Interviewer: The target is an AraC family transcriptional regulator from Pantoea, possibly just one domain: MPRREQIIEDLTHWIDLNLHAVHSIEDVAARSGYSRWHIQHMFKQVNRVSILAYVRQRRLERAAKDLTEGQESISAIALRHGFGSQQAFSRAFIKWQKMKPSTFRSCAR

The starting binder is a nanobody: QLQLVESGGGLVQAGGSMRLSCAASRNVFGYIMGWHRQAPGKQRELVAKIYLGSIDYADSVKGRFTISRDNTKNTVYLQMNSLKVEDTAVYYCAARNYLVPLTYWGQGTQVTVSS

This is the structural model for those sequences.
């Protein structure tokens, strides 16, 4: 595996394990040892998506798990996973799953 | 870096059943997990995939095969029932992140169905 691809694979794995600690691109850049511009470019080149789009998607997937496994309110789930509002969460979730978070929870039963 | 190891293959009589397992070397929550197979002289084809609970099967195995996952063990299973000689193939486990095009492959496990 080429060195650039291994660097990005390791970083992607680190993001997955530390999703709770990633608040901005600066957090990812600091972990990587590369500048914001360089790491964003490398990540997009290898993974074909931006770092922030990747982080958002992984948070949506974690939220989907919480919707099916617990009784926590949708607004609480959205906040805990780093969305600025329930509206923002719901919009992103609908774009991804083509249904509302509440519908998704009901269908998973 | 993600490693996938298949097990459970072997020889089975037609009409029989077999369960394949795929163990991942680390957490694969959120990955699209799948089983593919390759018969001699043919192209590798999708058999089944699972993503968060959404499941898709190839038409040739619907009703006979069941994919499932155990996230606590980072393991994916393929329960194969009512096996036919045409199910004979090397079965491969695959893992892919939803947004990322890179696919990780296991080494494969041979399934041979005899009449």
């Amino acid at each position: 595996m080429p060195r650039r691809e291994q660097i990005i694979e390791d970083l992607t794995h680190w993001i997955d394990l530390n999703l709770h600690a990633v608040h901005s691109i600066e957090d990812v850049a600091a972990r990587s040892g590369y500048s914001r511009w360089h790491i964003q470019h490398m990540f997009k080149q290898v993974n074909r998506v931006s770092i922030l789009a990747y982080v958002r998607q992984r948070r949506l997937e974690r939220a989907a798990k919480d919707l099916t496994e617990g009784q926590e309110s949708i607004s609480a789930i959205a906040l805990r996973h780093g969305f600025g509002s329930q509206q923002a969460f719901s919009r992103a979730f609908i774009k991804w799953q083509k249904m509302k978070p509440s519908t998704f929870r009901s269908c998973a039963r | 870096q993600l490693q996938l190891v298949e097990s459970g293959g072997g020889l089975v009589q037609a009409g029989g059943s077999m369960r394949l397992s795929c163990a991942a070397s680390r957490n694969v929550f959120g990955y699209i997990m799948g089983w593919h197979r390759q018969a001699p002289g043919k192209q590798r084809e999708l058999v089944a995939k699972i993503y968060l609970g959404s499941i898709d099967y190839a038409d040739s195995v619907k009703g006979r095969f069941t994919i499932s996952r155990d996230n606590t063990k980072n393991t994916v299973y393929l329960q194969m029932n009512s096996l036919k000689v045409e199910d004979t193939a090397v079965y491969y486990c695959a893992a892919r992140n939803y947004l990322v095009p890179l696919t990780y492959w296991g080494q494969g496990t041979q399934v041979t169905v005899s009449s």

Where do they meet?

Designer: On a mostly helical surface. Binder F29 in CDR1 lies against target E61, R62 and K65, while CDR2 meets target W96. CDR3 covers target N47, R48, V49, Y54 and Q57 and reaches E9. Numbering is sequential along each chain, not an antibody scheme. Every structure and outcome here comes from prediction rather than measurement.

Interviewer: What does Y98R/V100E do in CDR3?

Designer: Predicted binding is much weaker. Binder Y98 rests against target Q57 and W96, and V100 against target N47 and Y54. With both charged, no reliable pose emerges. These partly aromatic surfaces may accommodate charge poorly.

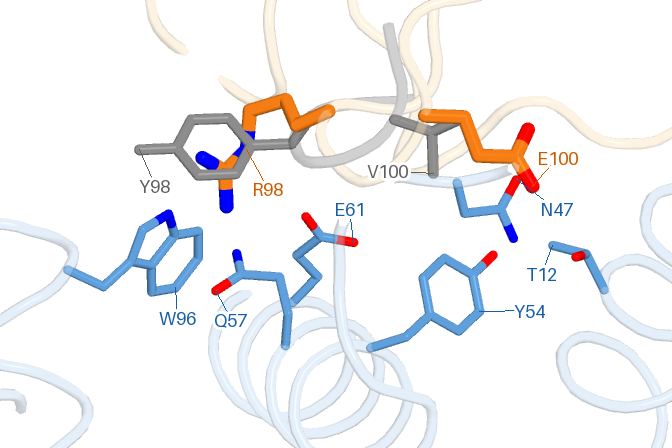
Y98R/V100E overlaid on the earlier pose near target Y54 and W96, with old side chains gray, new ones orange and target residues blue. Here and below, any dashes link polar atoms that lie close in one sampled model; some don't hold up in repeat predictions, and the text doesn't count them.

Interviewer: And G53L in CDR2?

Designer: Predicted affinity increases, making this the running best. Glycine has no steady partner, whereas leucine reaches target F104, C107 and A108. Neighboring binder L52 also gains target Q97 and F104. Covering this hydrophobic patch probably outweighs losses such as binder F29's backbone hydrogen bond to target R58.

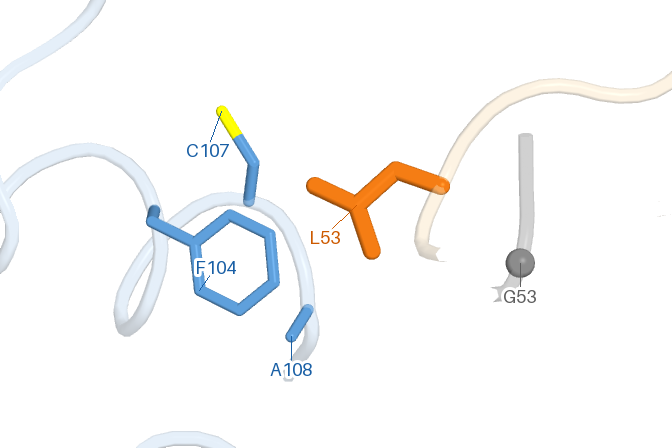
G53L beside target F104, C107 and A108.

Interviewer: With L53 carried forward, what about L52N/N97M?

Designer: The calculation strongly disfavors it. Binder L52 sits against target W96, Q97 and F104, and binder N97 hydrogen-bonds to target Y54. The mutant cannot be placed with confidence. Polar asparagine may suit the aromatic patch badly, but either mutation could be responsible.

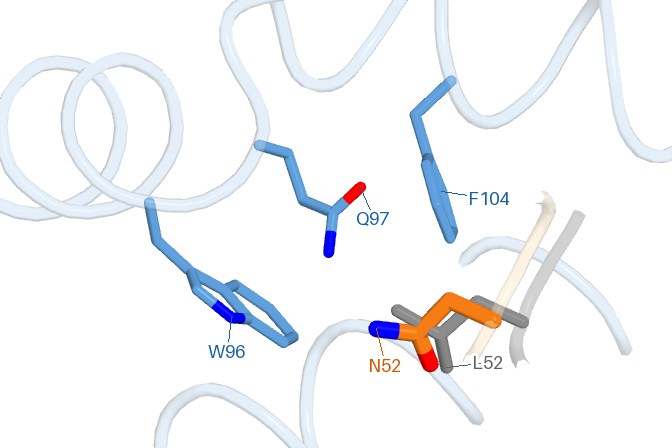
L52N with target W96, Q97 and F104.

Interviewer: How does V100Q/P101S fare?

Designer: Predicted affinity decreases sharply. Glutamine keeps valine's contacts with target N47 and Y54 and adds a hydrogen bond to N47. Serine loses proline's contact with N47 and only grazes target V46, while binder L52 loses target Q97 and F104. Removing proline may loosen CDR3.

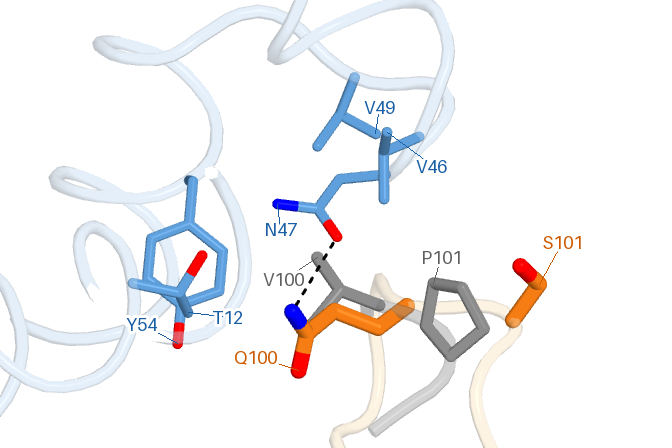
V100Q/P101S near target V46, N47 and Y54.

Interviewer: What about L52V/Y104G?

Designer: It is expected to reduce affinity greatly. It shortens the leucine facing target W96 and removes the CDR3 tyrosine that, in the running best, hydrogen-bonds to target H13. No dependable pose remains to show which loss matters more.

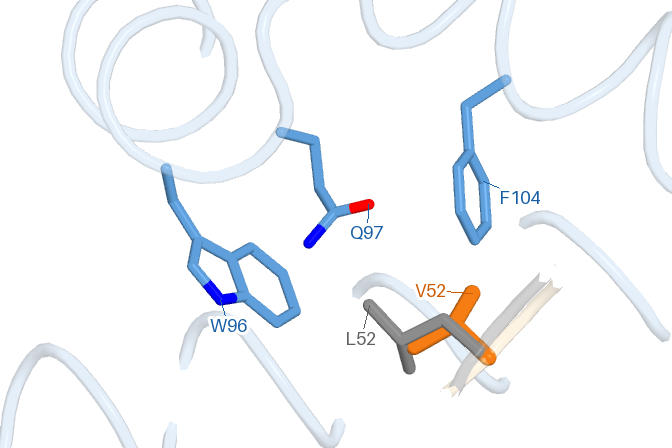
L52V superimposed on the earlier pose beside target W96, Q97 and F104.

Interviewer: And V100G alone?

Designer: Predicted binding is weaker. Valine fits against target N47 and Y54, while glycine merely brushes N47. Adjacent binder L99 loses Y54 too. The valine probably supplies useful packing and steadies the loop.

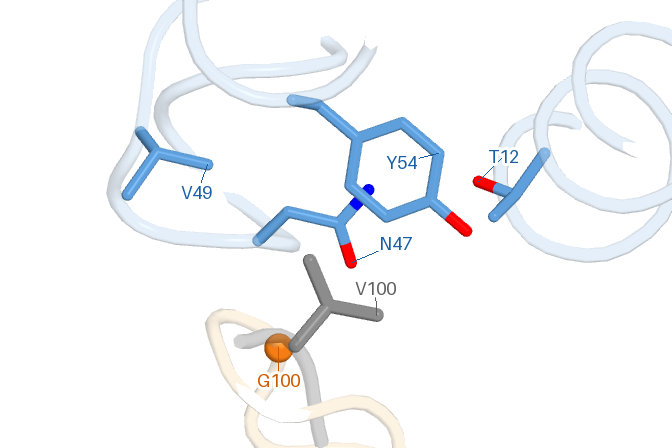
V100G near target N47, V49 and Y54.

Interviewer: What happens with L99S/Y104R?

Designer: Predicted affinity decreases steeply, and the pose becomes uncertain. Binder L99 covers target V49, Y54 and Q57, which small, polar serine is unlikely to manage. Arginine also replaces the tyrosine at target H13, so the causes are entangled.

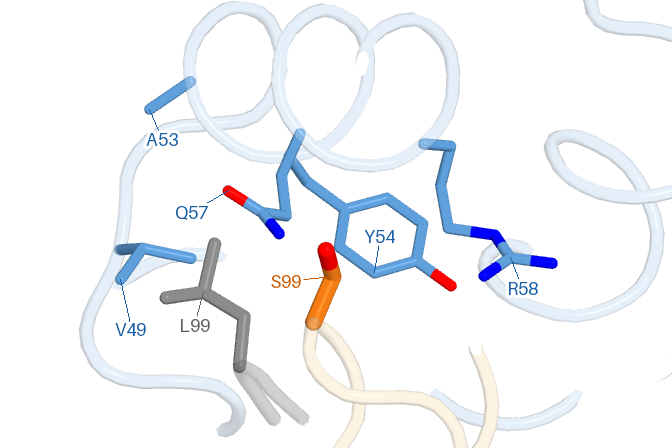
L99S overlaid on the earlier pose near target V49, Y54 and Q57.

Interviewer: What does Y51M do in CDR2?

Designer: This single mutation is strongly disfavored by the calculation. Tyrosine both leans on target W96 and hydrogen-bonds to it, while methionine yields no convincing pose. The ring, its hydroxyl or both appear important.

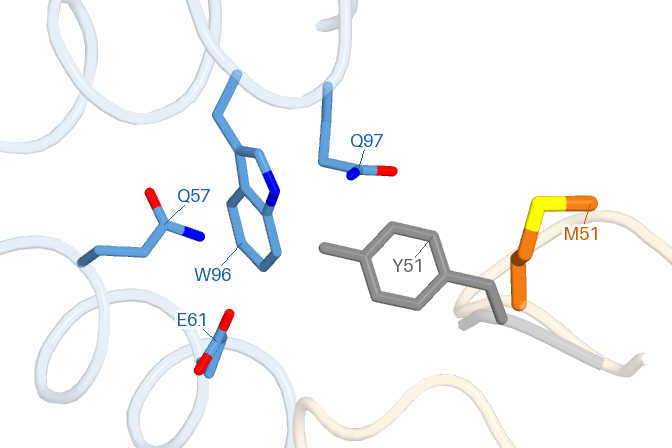
Y51M set onto the earlier pose beside target Q57, E61 and W96.

Interviewer: And F29W/N97L?

Designer: The pair is expected to enhance affinity, and this design becomes the running best. Tryptophan retains phenylalanine's contacts with target A64 and K65 and adds a hydrogen bond to the backbone of E61, something a phenyl ring cannot offer. Leucine trades asparagine's hydrogen bond to target Y54 for packing against Y54 and R58. Either mutation, or both, may supply the gain.

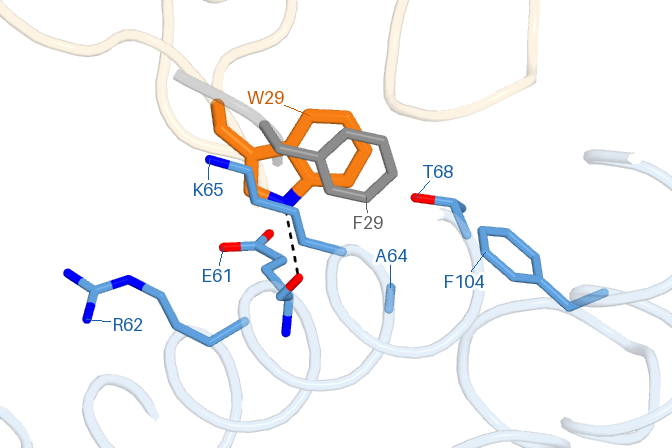
F29W beside target E61, A64 and K65.

Interviewer: Building on W29, L53 and L97, what does L52M do?

Designer: Predicted affinity is essentially unchanged, so leucine stays. Methionine keeps target W96 and F104 and adds E61 and Q97. Another sizable hydrophobic side chain seems acceptable, but its extra contacts bring no evident benefit.

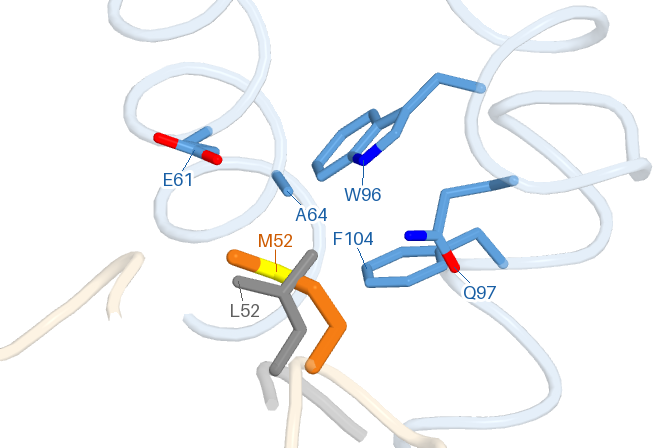
L52M among target E61, W96, Q97 and F104.

Interviewer: How about G30N/Y98V?

Designer: Predicted binding is weaker. Asparagine hydrogen-bonds to target E61, which glycine hardly reaches, but binder W29 loses its bond to that residue's backbone. Valine keeps target Q57 and gains a backbone hydrogen bond to R58, yet gives up tyrosine's contact with W96. The new bonds apparently fail to compensate.

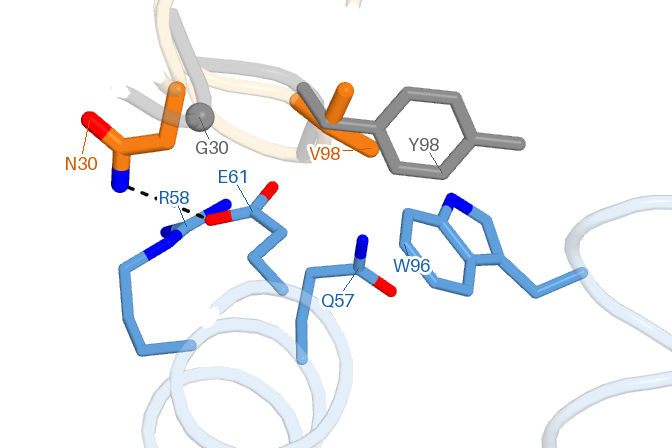
G30N/Y98V with target Q57, R58, E61 and W96.

Interviewer: What comes of W29Q/Y51L?

Designer: A large decrease in predicted affinity, with no trustworthy pose. Two aromatic side chains disappear: the tryptophan against target A64 and K65, and the tyrosine now hydrogen-bonding to target Q57, E61 and W96. Given Y51M, losing the tyrosine might be enough.

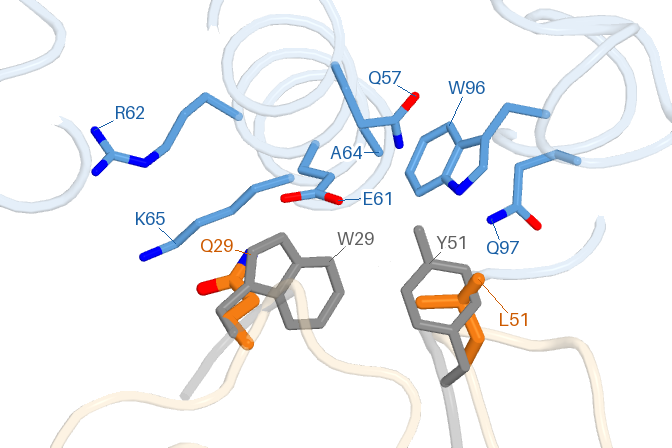
W29Q/Y51L near target Q57, E61, K65 and W96.

Interviewer: And Y51F/Y104D?

Designer: Predicted binding is far weaker, and the placement is unresolved. Phenylalanine keeps the ring but lacks tyrosine's hydrogen-bonding hydroxyl. Aspartate replaces binder Y104, now bonded to target E9, and could repel that glutamate. This design therefore does not isolate the hydroxyl's role.

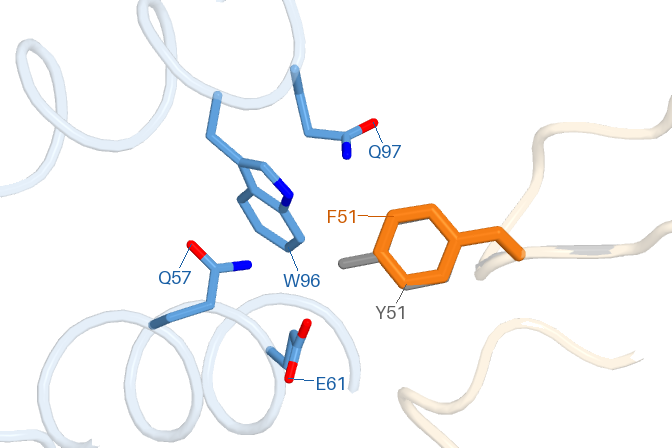
Y51F overlaid on the earlier pose near target Q57, E61 and W96.

Interviewer: What does G30S/L97T give?

Designer: It is expected to reduce affinity. Serine hydrogen-bonds to target R58, which glycine only skims. Threonine keeps leucine's partners, target Y54 and R58, and adds a bond to Y54. However, binder W29 loses its bond to target E61, and binder Y51 its bond to target Q57, which may outweigh those gains.

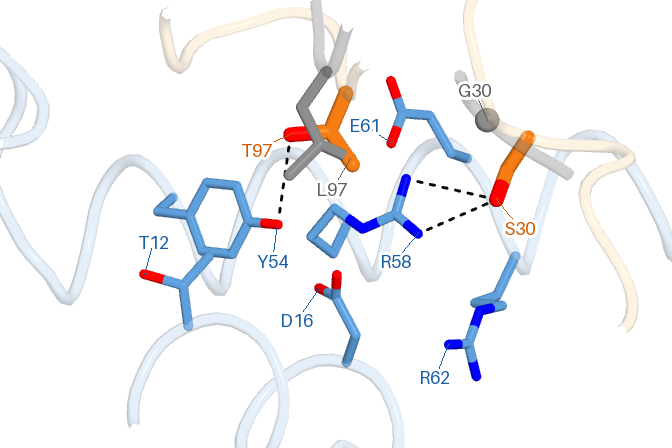
G30S/L97T near target Y54, R58 and E61.

Interviewer: What about W29M/L53Y?

Designer: The calculation disfavors it heavily. Methionine scarcely reaches target K65 and loses tryptophan's hydrogen bond. Tyrosine leaves target F104, C107 and A108 to hydrogen-bond with T68 and E69. Both mutations surrender hydrophobic packing, a plausible cause.

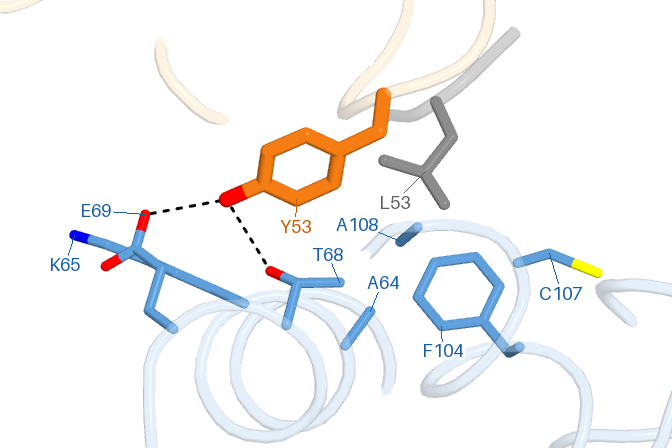
L53Y with target T68, E69, F104, C107 and A108.

Interviewer: How does L97P/L99R fare?

Designer: Predicted affinity decreases greatly, with no credible pose. Between them, these CDR3 leucines contact target V49, Y54, Q57 and R58. Proline may distort the loop, and arginine would bring positive charge near target R58.

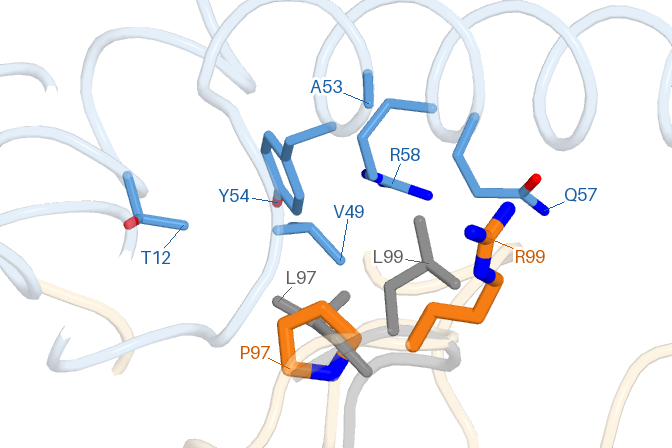
L97P/L99R superimposed on the earlier pose near target V49, Y54, Q57 and R58.

Interviewer: And G30Y/L99Y?

Designer: Predicted binding is much weaker. Binder Y30 adds packing against target E61 and R62, and Y99 keeps leucine's partners, target V49 and Q57. Binder W29 loses its hydrogen bond, as in every design replacing G30, but the contacts do not explain so large a drop.

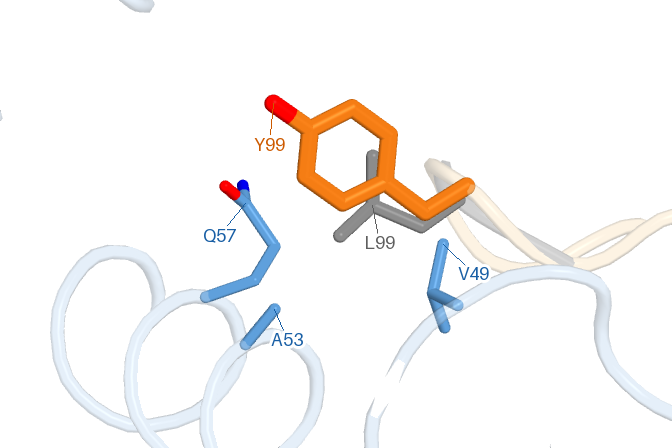
L99Y beside target V49, A53 and Q57.

Interviewer: Which design is best overall?

Designer: F29W/G53L/N97L, with a confidently modelled interface and far stronger predicted binding than the start: QLQLVESGGGLVQAGGSMRLSCAASRNVWGYIMGWHRQAPGKQRELVAKIYLLSIDYADSVKGRFTISRDNTKNTVYLQMNSLKVEDTAVYYCAARLYLVPLTYWGQGTQVTVSS

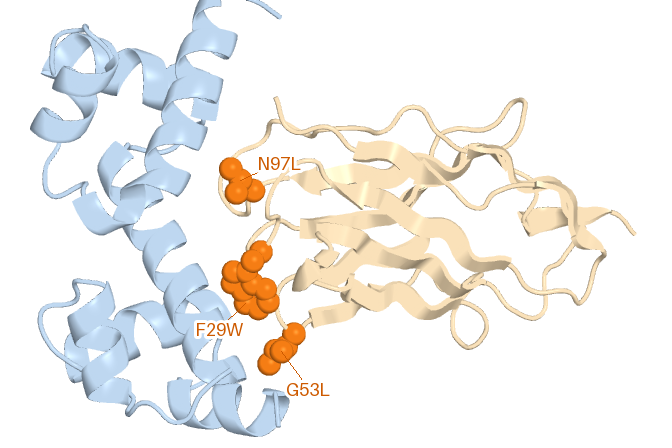
The whole final complex, with the target pale blue, the binder pale orange and the F29W/G53L/N97L side chains as orange spheres.

Interviewer: So what does this target want from a binder?

Designer: The predictions favor hydrophobic packing supported by aromatic side chains that also hydrogen-bond. Single mutations give the clearest evidence: leucine at binder 53 for target F104, C107 and A108, tyrosine at 51 for target Q57, E61 and W96, and valine over glycine at 100 for target N47 and Y54. Binder 52 accepts leucine or methionine.

Paired mutations suggest, less certainly, tryptophan at binder 29 with glycine at 30. In CDR3 they favor leucines at 97 and 99 along the target's V49 to R58 stretch, tyrosine at 98 against target W96, proline at 101, and tyrosine at 104 facing target E9.

The calculation disfavors designs that replace binder Y51, put charge at the CDR3 contacts, or trade hydrophobic packing for polar contacts. An added hydrogen bond is no assurance of stronger predicted binding, especially when existing contacts are lost along with it.